# Tuning a minibinder against a DUF7678 protein

The starting design is a 92-residue minibinder that rests mainly its third helix against the target, a DUF7678 domain-containing protein from Bacillales.

Target: MFREKGSVWMGRRFVGEVDGYYVEAQVFDEPSTYGIAFGRISRLDVYPDRSSGFRSRIACYERGWDGGPPQDRRIRRVVEKTVEHFDRKQVDWAVEEKRYRESRE

Starting design: QLKVFPKKIRRIMRKLIRLYKRVLISEDKKEMKKLLKLMKKDFKKLKKEAKKDIEAGDSESEKMKKYKKEANKFFANMSDAMELSERKIEAA

A model of the two together, with the target as the first chain:
């Protein structure tokens, strides 16, 4: 379950646990070509647990995977679940994009 | 940003993103499988075309270094999108 943290940054910041890993995500209202899987997550950090410092970071996304995509299947599954959680509104974006394009003169 | 890519490459990239978006709104397992198959085919075409650009260009230029970096970012995101598509198909 993800819980929003207070933030003055652009976008919204969320933290939670996924499969025992601590996850921090920066999420925007709209998907972009720079988000994970072209979705809403612009930044994602995965830690072994909540008490871990930044040196223990297992995976880091910020407009691209730092050091390449995660190779560990468990970490990839954590990322997939996180993306699925936040991008459930992807359908609405696709509909809005079509409506916008059809309405422009 | 897709602007770093020539028009031919950008066209394939936009097509791939549109195919993924169609998977996201689909509830038909057979349709999603067909879309994923098309995504895989066009992704192979994209990688082949990008390789041609890289081999033809000046590998030491800053423009080509940026091209490679941005292409690899797109490839990783496309791979993530295809894995999510497979998960959705399995759940359907």
């Amino acid at each position: 379950m993800f819980r929003e943290k207070g933030s003055v940054w652009m976008g919204r910041r969320f933290v939670g646990e996924v499969d025992g890993y601590y996850v921090e995500a920066q999420v925007f209202d709209e998907p972009s070509t720079y988000g994970i899987a072209f979705g809403r997550i612009s930044r994602l950090d995965v830690y072994p647990d909540r008490s871990s410092g930044f040196r223990s970071r297992i995976a880091c996304y910020e407009r691209g995977w730092d050091g390449g995509p995660p190779q560990d299947r468990r970490i990839r599954r954590v990322v997939e679940k996180t993306v699925e959680h936040f991008d459930r509104k992807q359908v609405d974006w696709a509909v809005e994009e079509k409506r916008y394009r059809e309405s422009r003169e | 940003q897709l602007k770093v890519f020539p028009k031919k490459i950008r066209r394939i990239m936009r097509k791939l993103i549109r195919l993924y978006k169609r998977v996201l709104i689909s509830e038909d397992k057979k349709e999603m499988k067909k879309l994923l198959k098309l995504m895989k085919k066009d992704f192979k075409k994209l990688k082949k075309e990008a390789k041609k650009d890289i081999e033809a260009g000046d590998s030491e230029s800053e423009k080509m270094k940026k091209y490679k970096k941005e292409a690899n970012k797109f490839f990783a995101n496309m791979s993530d999108a295809m894995e999510l598509s497979e998960r959705k198909i399995e759940a359907a």

Binder residues I17, F74, M78 and A81 gather around F38 in a target loop, while the binder's N77 hydrogen-bonds to that loop's backbone. Farther along helix 3, L84 and R87 meet a target helix. All structures and outcomes here are computed predictions, untested by experiment.

## Round 1: I17R+F74Q

Problem: Is the I17R+F74Q variant predicted to bind more weakly than the starting design, or more strongly?

Solution: More weakly, by prediction. Two hydrophobic side chains against target F38 turn polar, and no reliable pose emerges. The ring probably prefers nonpolar neighbors.

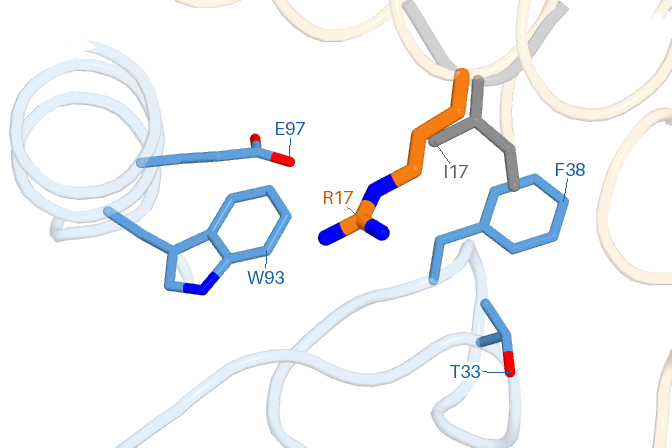
I17R overlaid on the earlier pose near target F38, with the old side chain gray, the new one orange and target residues blue. Here and below, any dashes link polar atoms that lie close in one sampled model; the text goes by what most predictions agree on, which may be fewer bonds.

## Round 2: K73N

Problem: Does K73N damage binding?

Solution: It doesn't; predicted binding improves. This helix 3 position trades contacts with target R63 and G64 for a hydrogen bond to target Y61, which may suit the shorter amide. Although binder D80 loses its bond to target W65, this becomes the best design so far.

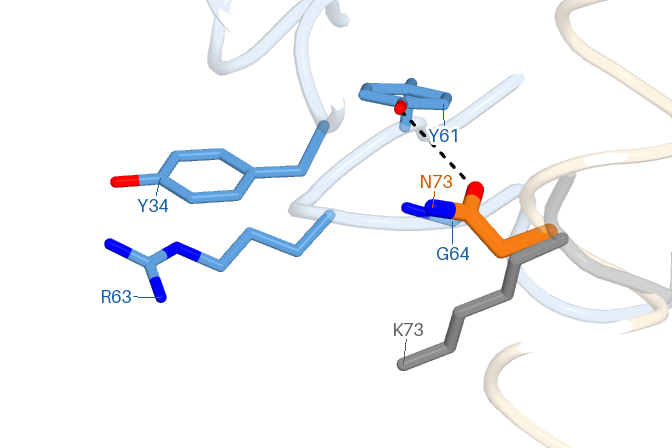
K73N beside target Y61, R63 and G64.

## Round 3: A76F+N77Y+A81L

Problem: How does binding shift, if at all, with A76F+N77Y+A81L?

Solution: It is predicted to fall sharply. All three helix 3 side chains grow, and the binder finds no dependable placement. Crowding near target F38 or losing the hydrogen bonds of binder N77 could be responsible.

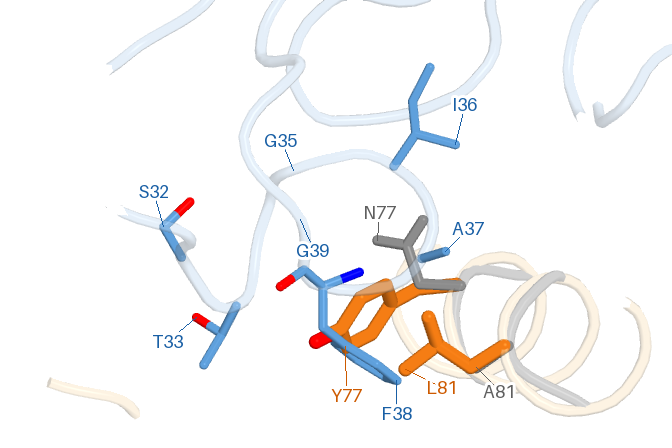
N77Y+A81L overlaid on the earlier pose near target G35, A37 and F38.

## Round 4: R87K

Problem: What's the binding outcome of R87K?

Solution: A predicted reduction. Lysine keeps the salt bridge to target E80 but stops touching target R77, and binder L84 loses target V83 and E84. Positive charge alone seems insufficient here.

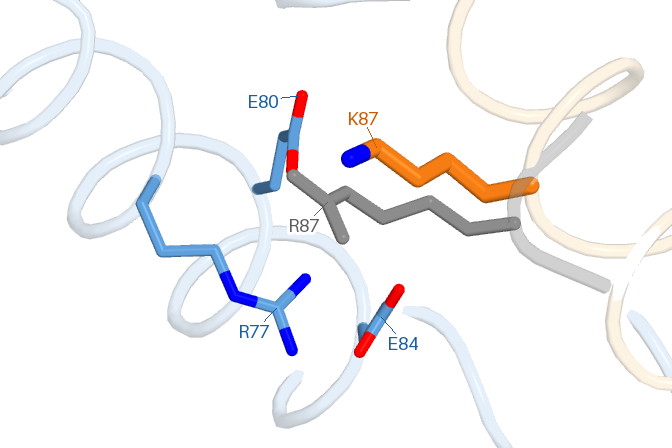
R87K with target R77, E80 and E84.

## Round 5: I25V+M78S+E83K

Problem: Is the I25V+M78S+E83K variant expected to bind more weakly than the best design so far, or more strongly?

Solution: More strongly, by prediction, and all three mutations carry forward. Position 25, in helix 1, moves from target V91 to A94, while S78 still meets target F38. K83 gives up a salt bridge to target R76 but removes a negative charge beside target E80. That relief may help, though no mutation is isolated.

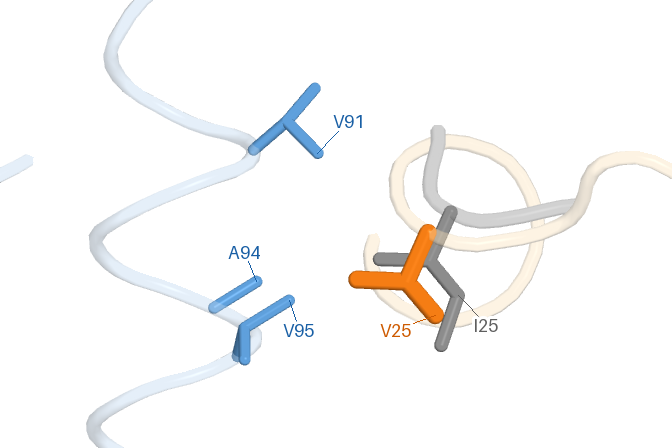
I25V near target V91 and A94.

## Round 6: N77E

Problem: Does N77E damage binding?

Solution: It does; modelled binding suffers badly, with no trustworthy pose. Asparagine hydrogen-bonds to target Y61 and the backbone of target G35 and A37. Glutamate cannot donate such bonds and would probably bury a charge.

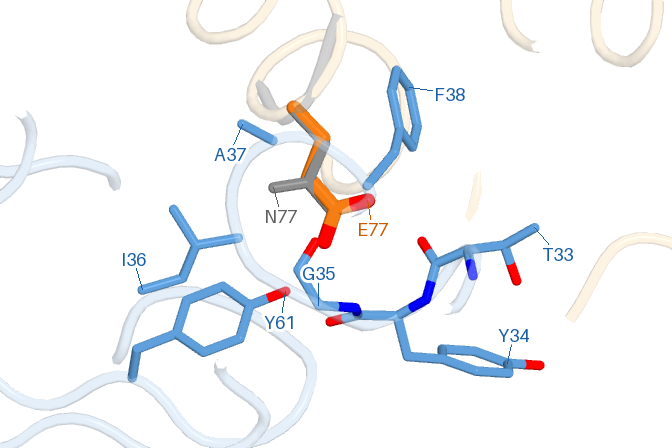
N77E overlaid on the earlier pose near target G35, A37 and Y61.

## Round 7: N77M+L84Y

Problem: How does binding shift, if at all, with N77M+L84Y?

Solution: Steeply downward, by prediction. The binder sits differently, with M77 against target F38, R63 and G64, and Y84 hydrogen-bonded to target R76 and E80. These contacts apparently cannot replace the asparagine's network and the leucine's fit.

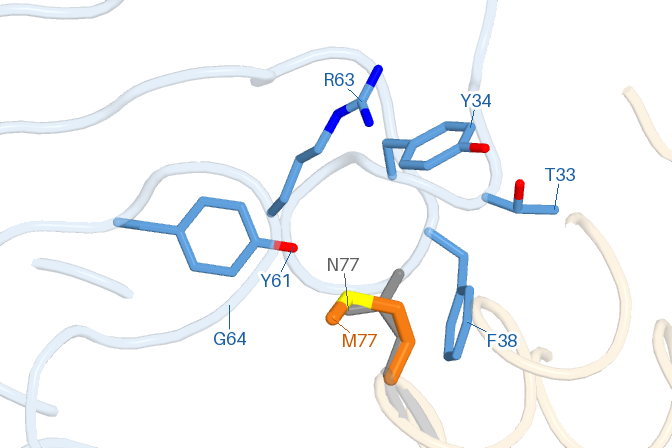
N77M near target F38, R63 and G64, with the old binder overlaid on the new pose.

## Round 8: K8R+L24I+R87K

Problem: What's the binding outcome of K8R+L24I+R87K?

Solution: A computed reduction. Position 8 has no lasting contact either way, and I24 touches target V91 as well as Q90. K87 forms salt bridges with target E80 and E84 but leaves target R77. Round 4 makes R87K the likeliest cause.

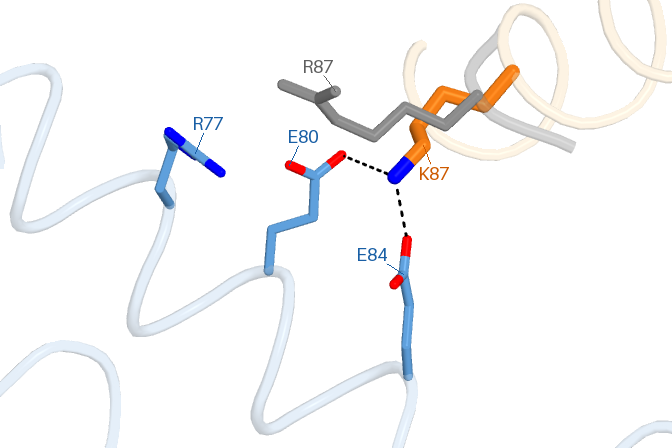
R87K beside target R77, E80 and E84.

## Round 9: L84N

Problem: Is L84N predicted to weaken binding or strengthen it?

Solution: Weaken it greatly, the prediction says. Leucine lies against target E80, V83 and E84, whereas asparagine only grazes target A37 and V83. Binder R87 also loses target R77. This patch seems to need hydrophobic packing despite its charges.

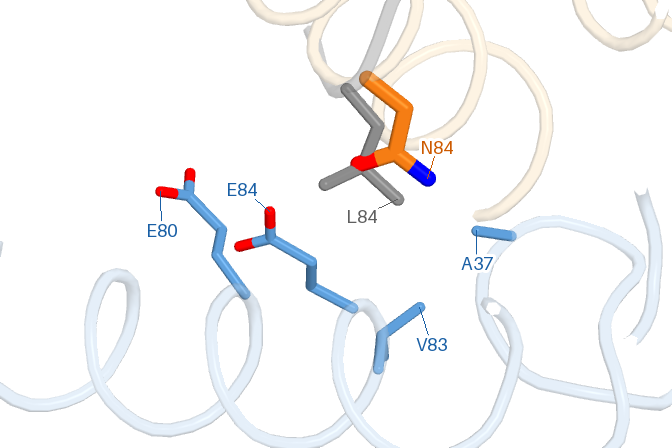
L84N among target E80, V83 and E84.

## Round 10: F74L

Problem: Does F74L damage binding?

Solution: It doesn't; predicted binding is stable. Leucine rests on target F38 as phenylalanine does, so an aromatic ring seems optional. F74 stays.

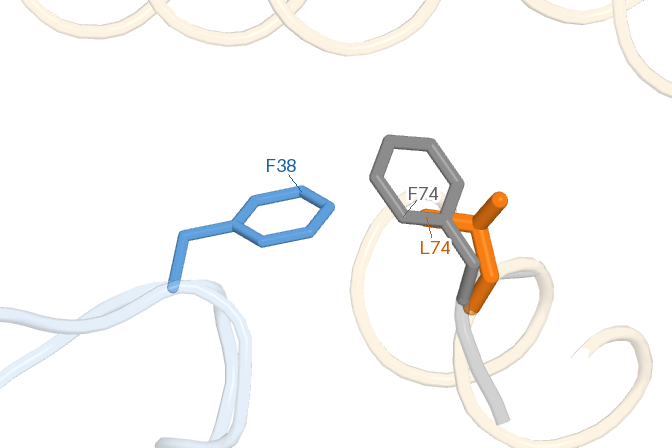
F74L beside target F38.

## Round 11: Q1K+R87Y

Problem: How does binding shift, if at all, with Q1K+R87Y?

Solution: It is expected to drop a long way, and the pose becomes uncertain. Tyrosine cannot form arginine's salt bridge to target E80, and changing the binder's first residue may disturb its hold on target Y34. Either could matter.

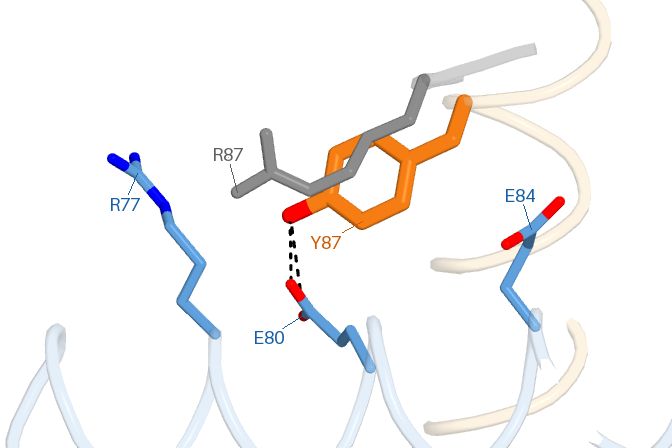
R87Y with target R77, E80 and E84.

## Round 12: S78F

Problem: What's the binding outcome of S78F?

Solution: A large predicted reduction. Both side chains touch target F38, so the contacts don't explain it. A rigid ring may be too bulky here.

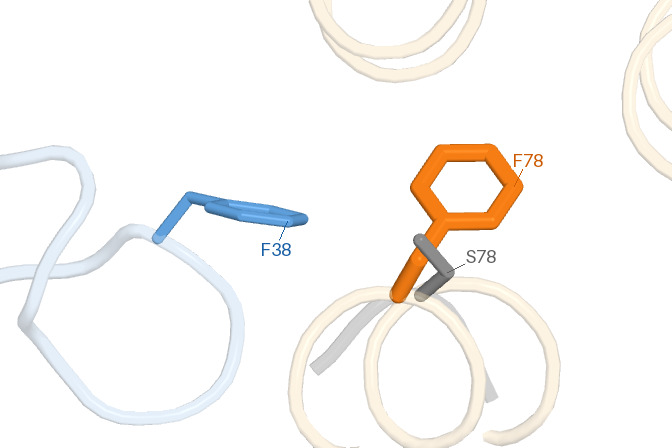
S78F beside target F38.

## Round 13: S78M

Problem: Is the S78M variant predicted to bind more weakly than the best design so far, or more strongly?

Solution: Probably neither; the predictions are roughly equal, and S78 stays. Methionine also meets target F38, and its flexible chain may fit where a ring cannot.

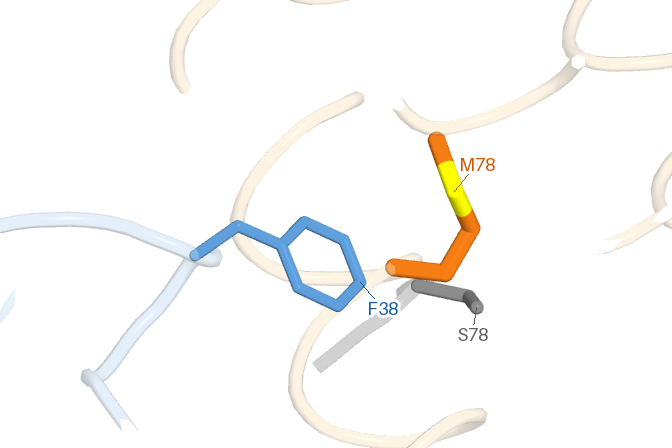
S78M next to target F38.

## Round 14: F74Y

Problem: Does F74Y damage binding?

Solution: It doesn't; computed binding holds steady. The ring still lies against target F38, and the added hydroxyl finds no partner on the target. F74 is retained.

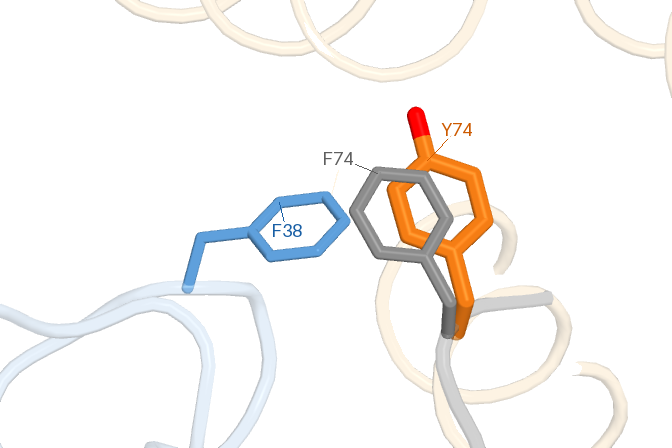
F74Y next to target F38.

## Round 15: I17V+N77F+R87Y

Problem: How does binding shift, if at all, with I17V+N77F+R87Y?

Solution: Far downward, by prediction, leaving no credible pose. The binder shortens a side chain against target F38, loses its loop-binding amide and drops the charge facing target E80. Their individual costs cannot be separated.

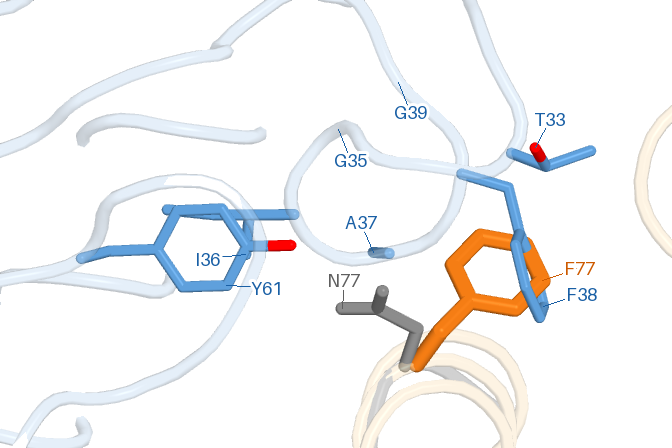
N77F overlaid on the earlier pose near target G35, A37 and Y61.

## Round 16: K21F

Problem: What's the binding outcome of K21F?

Solution: A predicted improvement, which carries forward. Lysine in helix 1 only brushes target E97, but phenylalanine nestles among target F38, W93, E96, E97 and Y100, probably filling an aromatic hollow. Binder I17 and R18 now reach target Y100, and R18 pairs with target E97, though binder L24 loses target Q90.

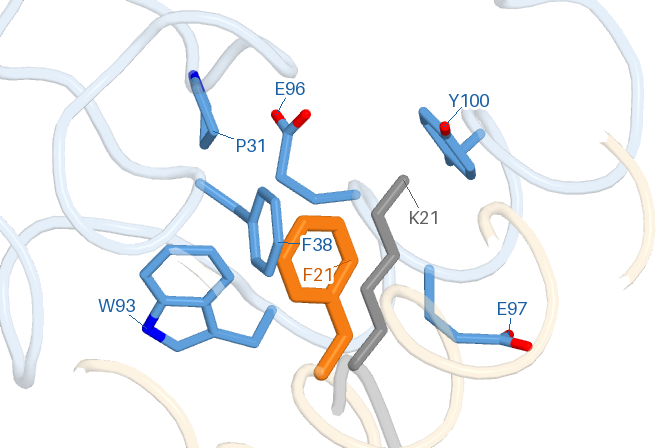
K21F among target F38, W93, E97 and Y100.

## Round 17: R18D

Problem: Is R18D predicted to weaken binding or strengthen it?

Solution: Much weaker binding is expected. Arginine forms a salt bridge with target E97 and leans on target Y100 and R101. Aspartate keeps none of these contacts, plausibly because it is short and repelled by E97.

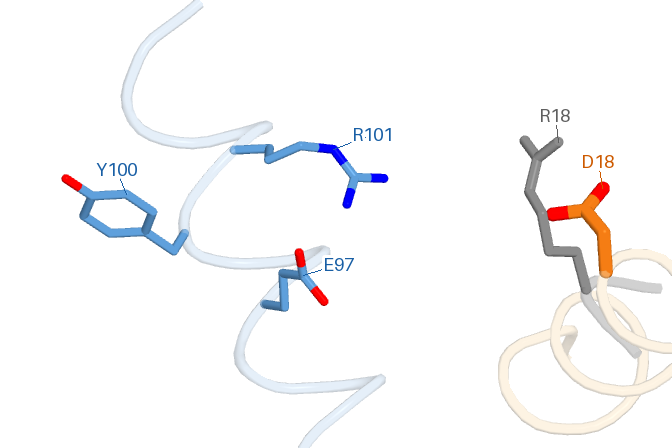
R18D near target E97, Y100 and R101.

## Round 18: R14Y+F21I

Problem: Does R14Y+F21I damage binding?

Solution: It doesn't; modelled binding is about level, and neither mutation is kept. In helix 1, Y14 presses on target Y100, which arginine only skims. I21 loses target F38 but keeps its other neighbors, so gain and loss may cancel.

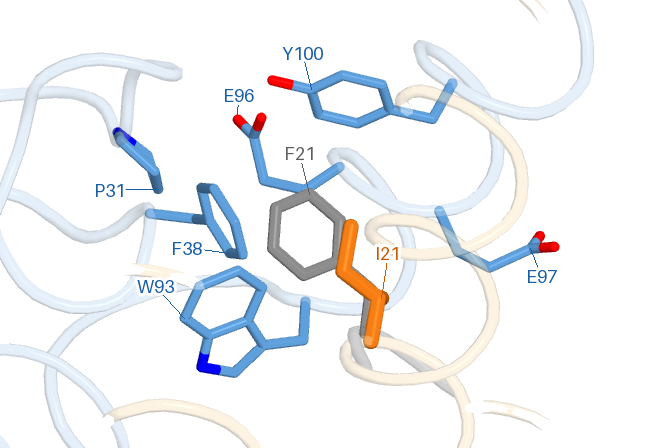
F21I among target F38, W93, E97 and Y100.

## Round 19: V25I+S78M

Problem: How does binding shift, if at all, with V25I+S78M?

Solution: It is predicted to rise, and both mutations, which restore starting residues, are kept. I25 reaches target E97 as well as W93 and A94, while M78 stays on target F38. Binder R14 gains a hydrogen bond to the backbone of target E105, and binder D80 leaves target A37 for a salt bridge with target R76. Round 13 hints that V25I matters more, but that comparison lacks F21.

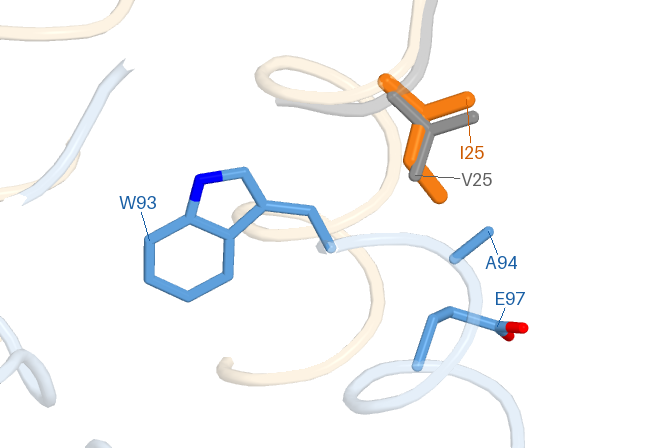
V25I beside target W93, A94 and E97.

## The best design

The overall best, from round 19, differs from the start by K21F+K73N+E83K and is predicted to bind far better.

Final design: QLKVFPKKIRRIMRKLIRLYFRVLISEDKKEMKKLLKLMKKDFKKLKKEAKKDIEAGDSESEKMKKYKKEANNFFANMSDAMKLSERKIEAA

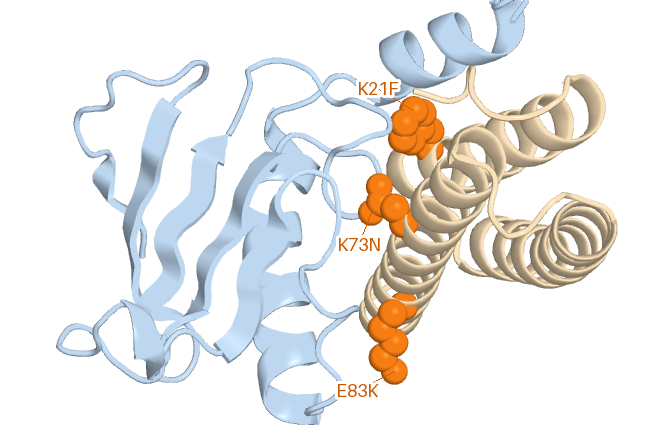
The final complex, with the target pale blue, the binder pale orange and side chains that differ from the start as orange spheres.

## What this target wants

The predictions favor a binder that surrounds target F38 with nonpolar side chains and hydrogen-bonds to the neighboring backbone. On binder helix 3, that means asparagine at 77, where every variant carrying a replacement fares far worse. Position 74 accepts phenylalanine, leucine or tyrosine, 78 accepts methionine or serine, and 73 prefers asparagine to lysine. Leucine at 84 and arginine at 87 suit the helix around target E80.

On binder helix 1, they favor isoleucine at 17, a large hydrophobic residue at 21, arginine at 18 facing target E97, and isoleucine at 25 together with M78. They argue against an acid at 18 or 77, phenylalanine at 78, asparagine at 84, lysine at 87, and making 17 and 74 polar together.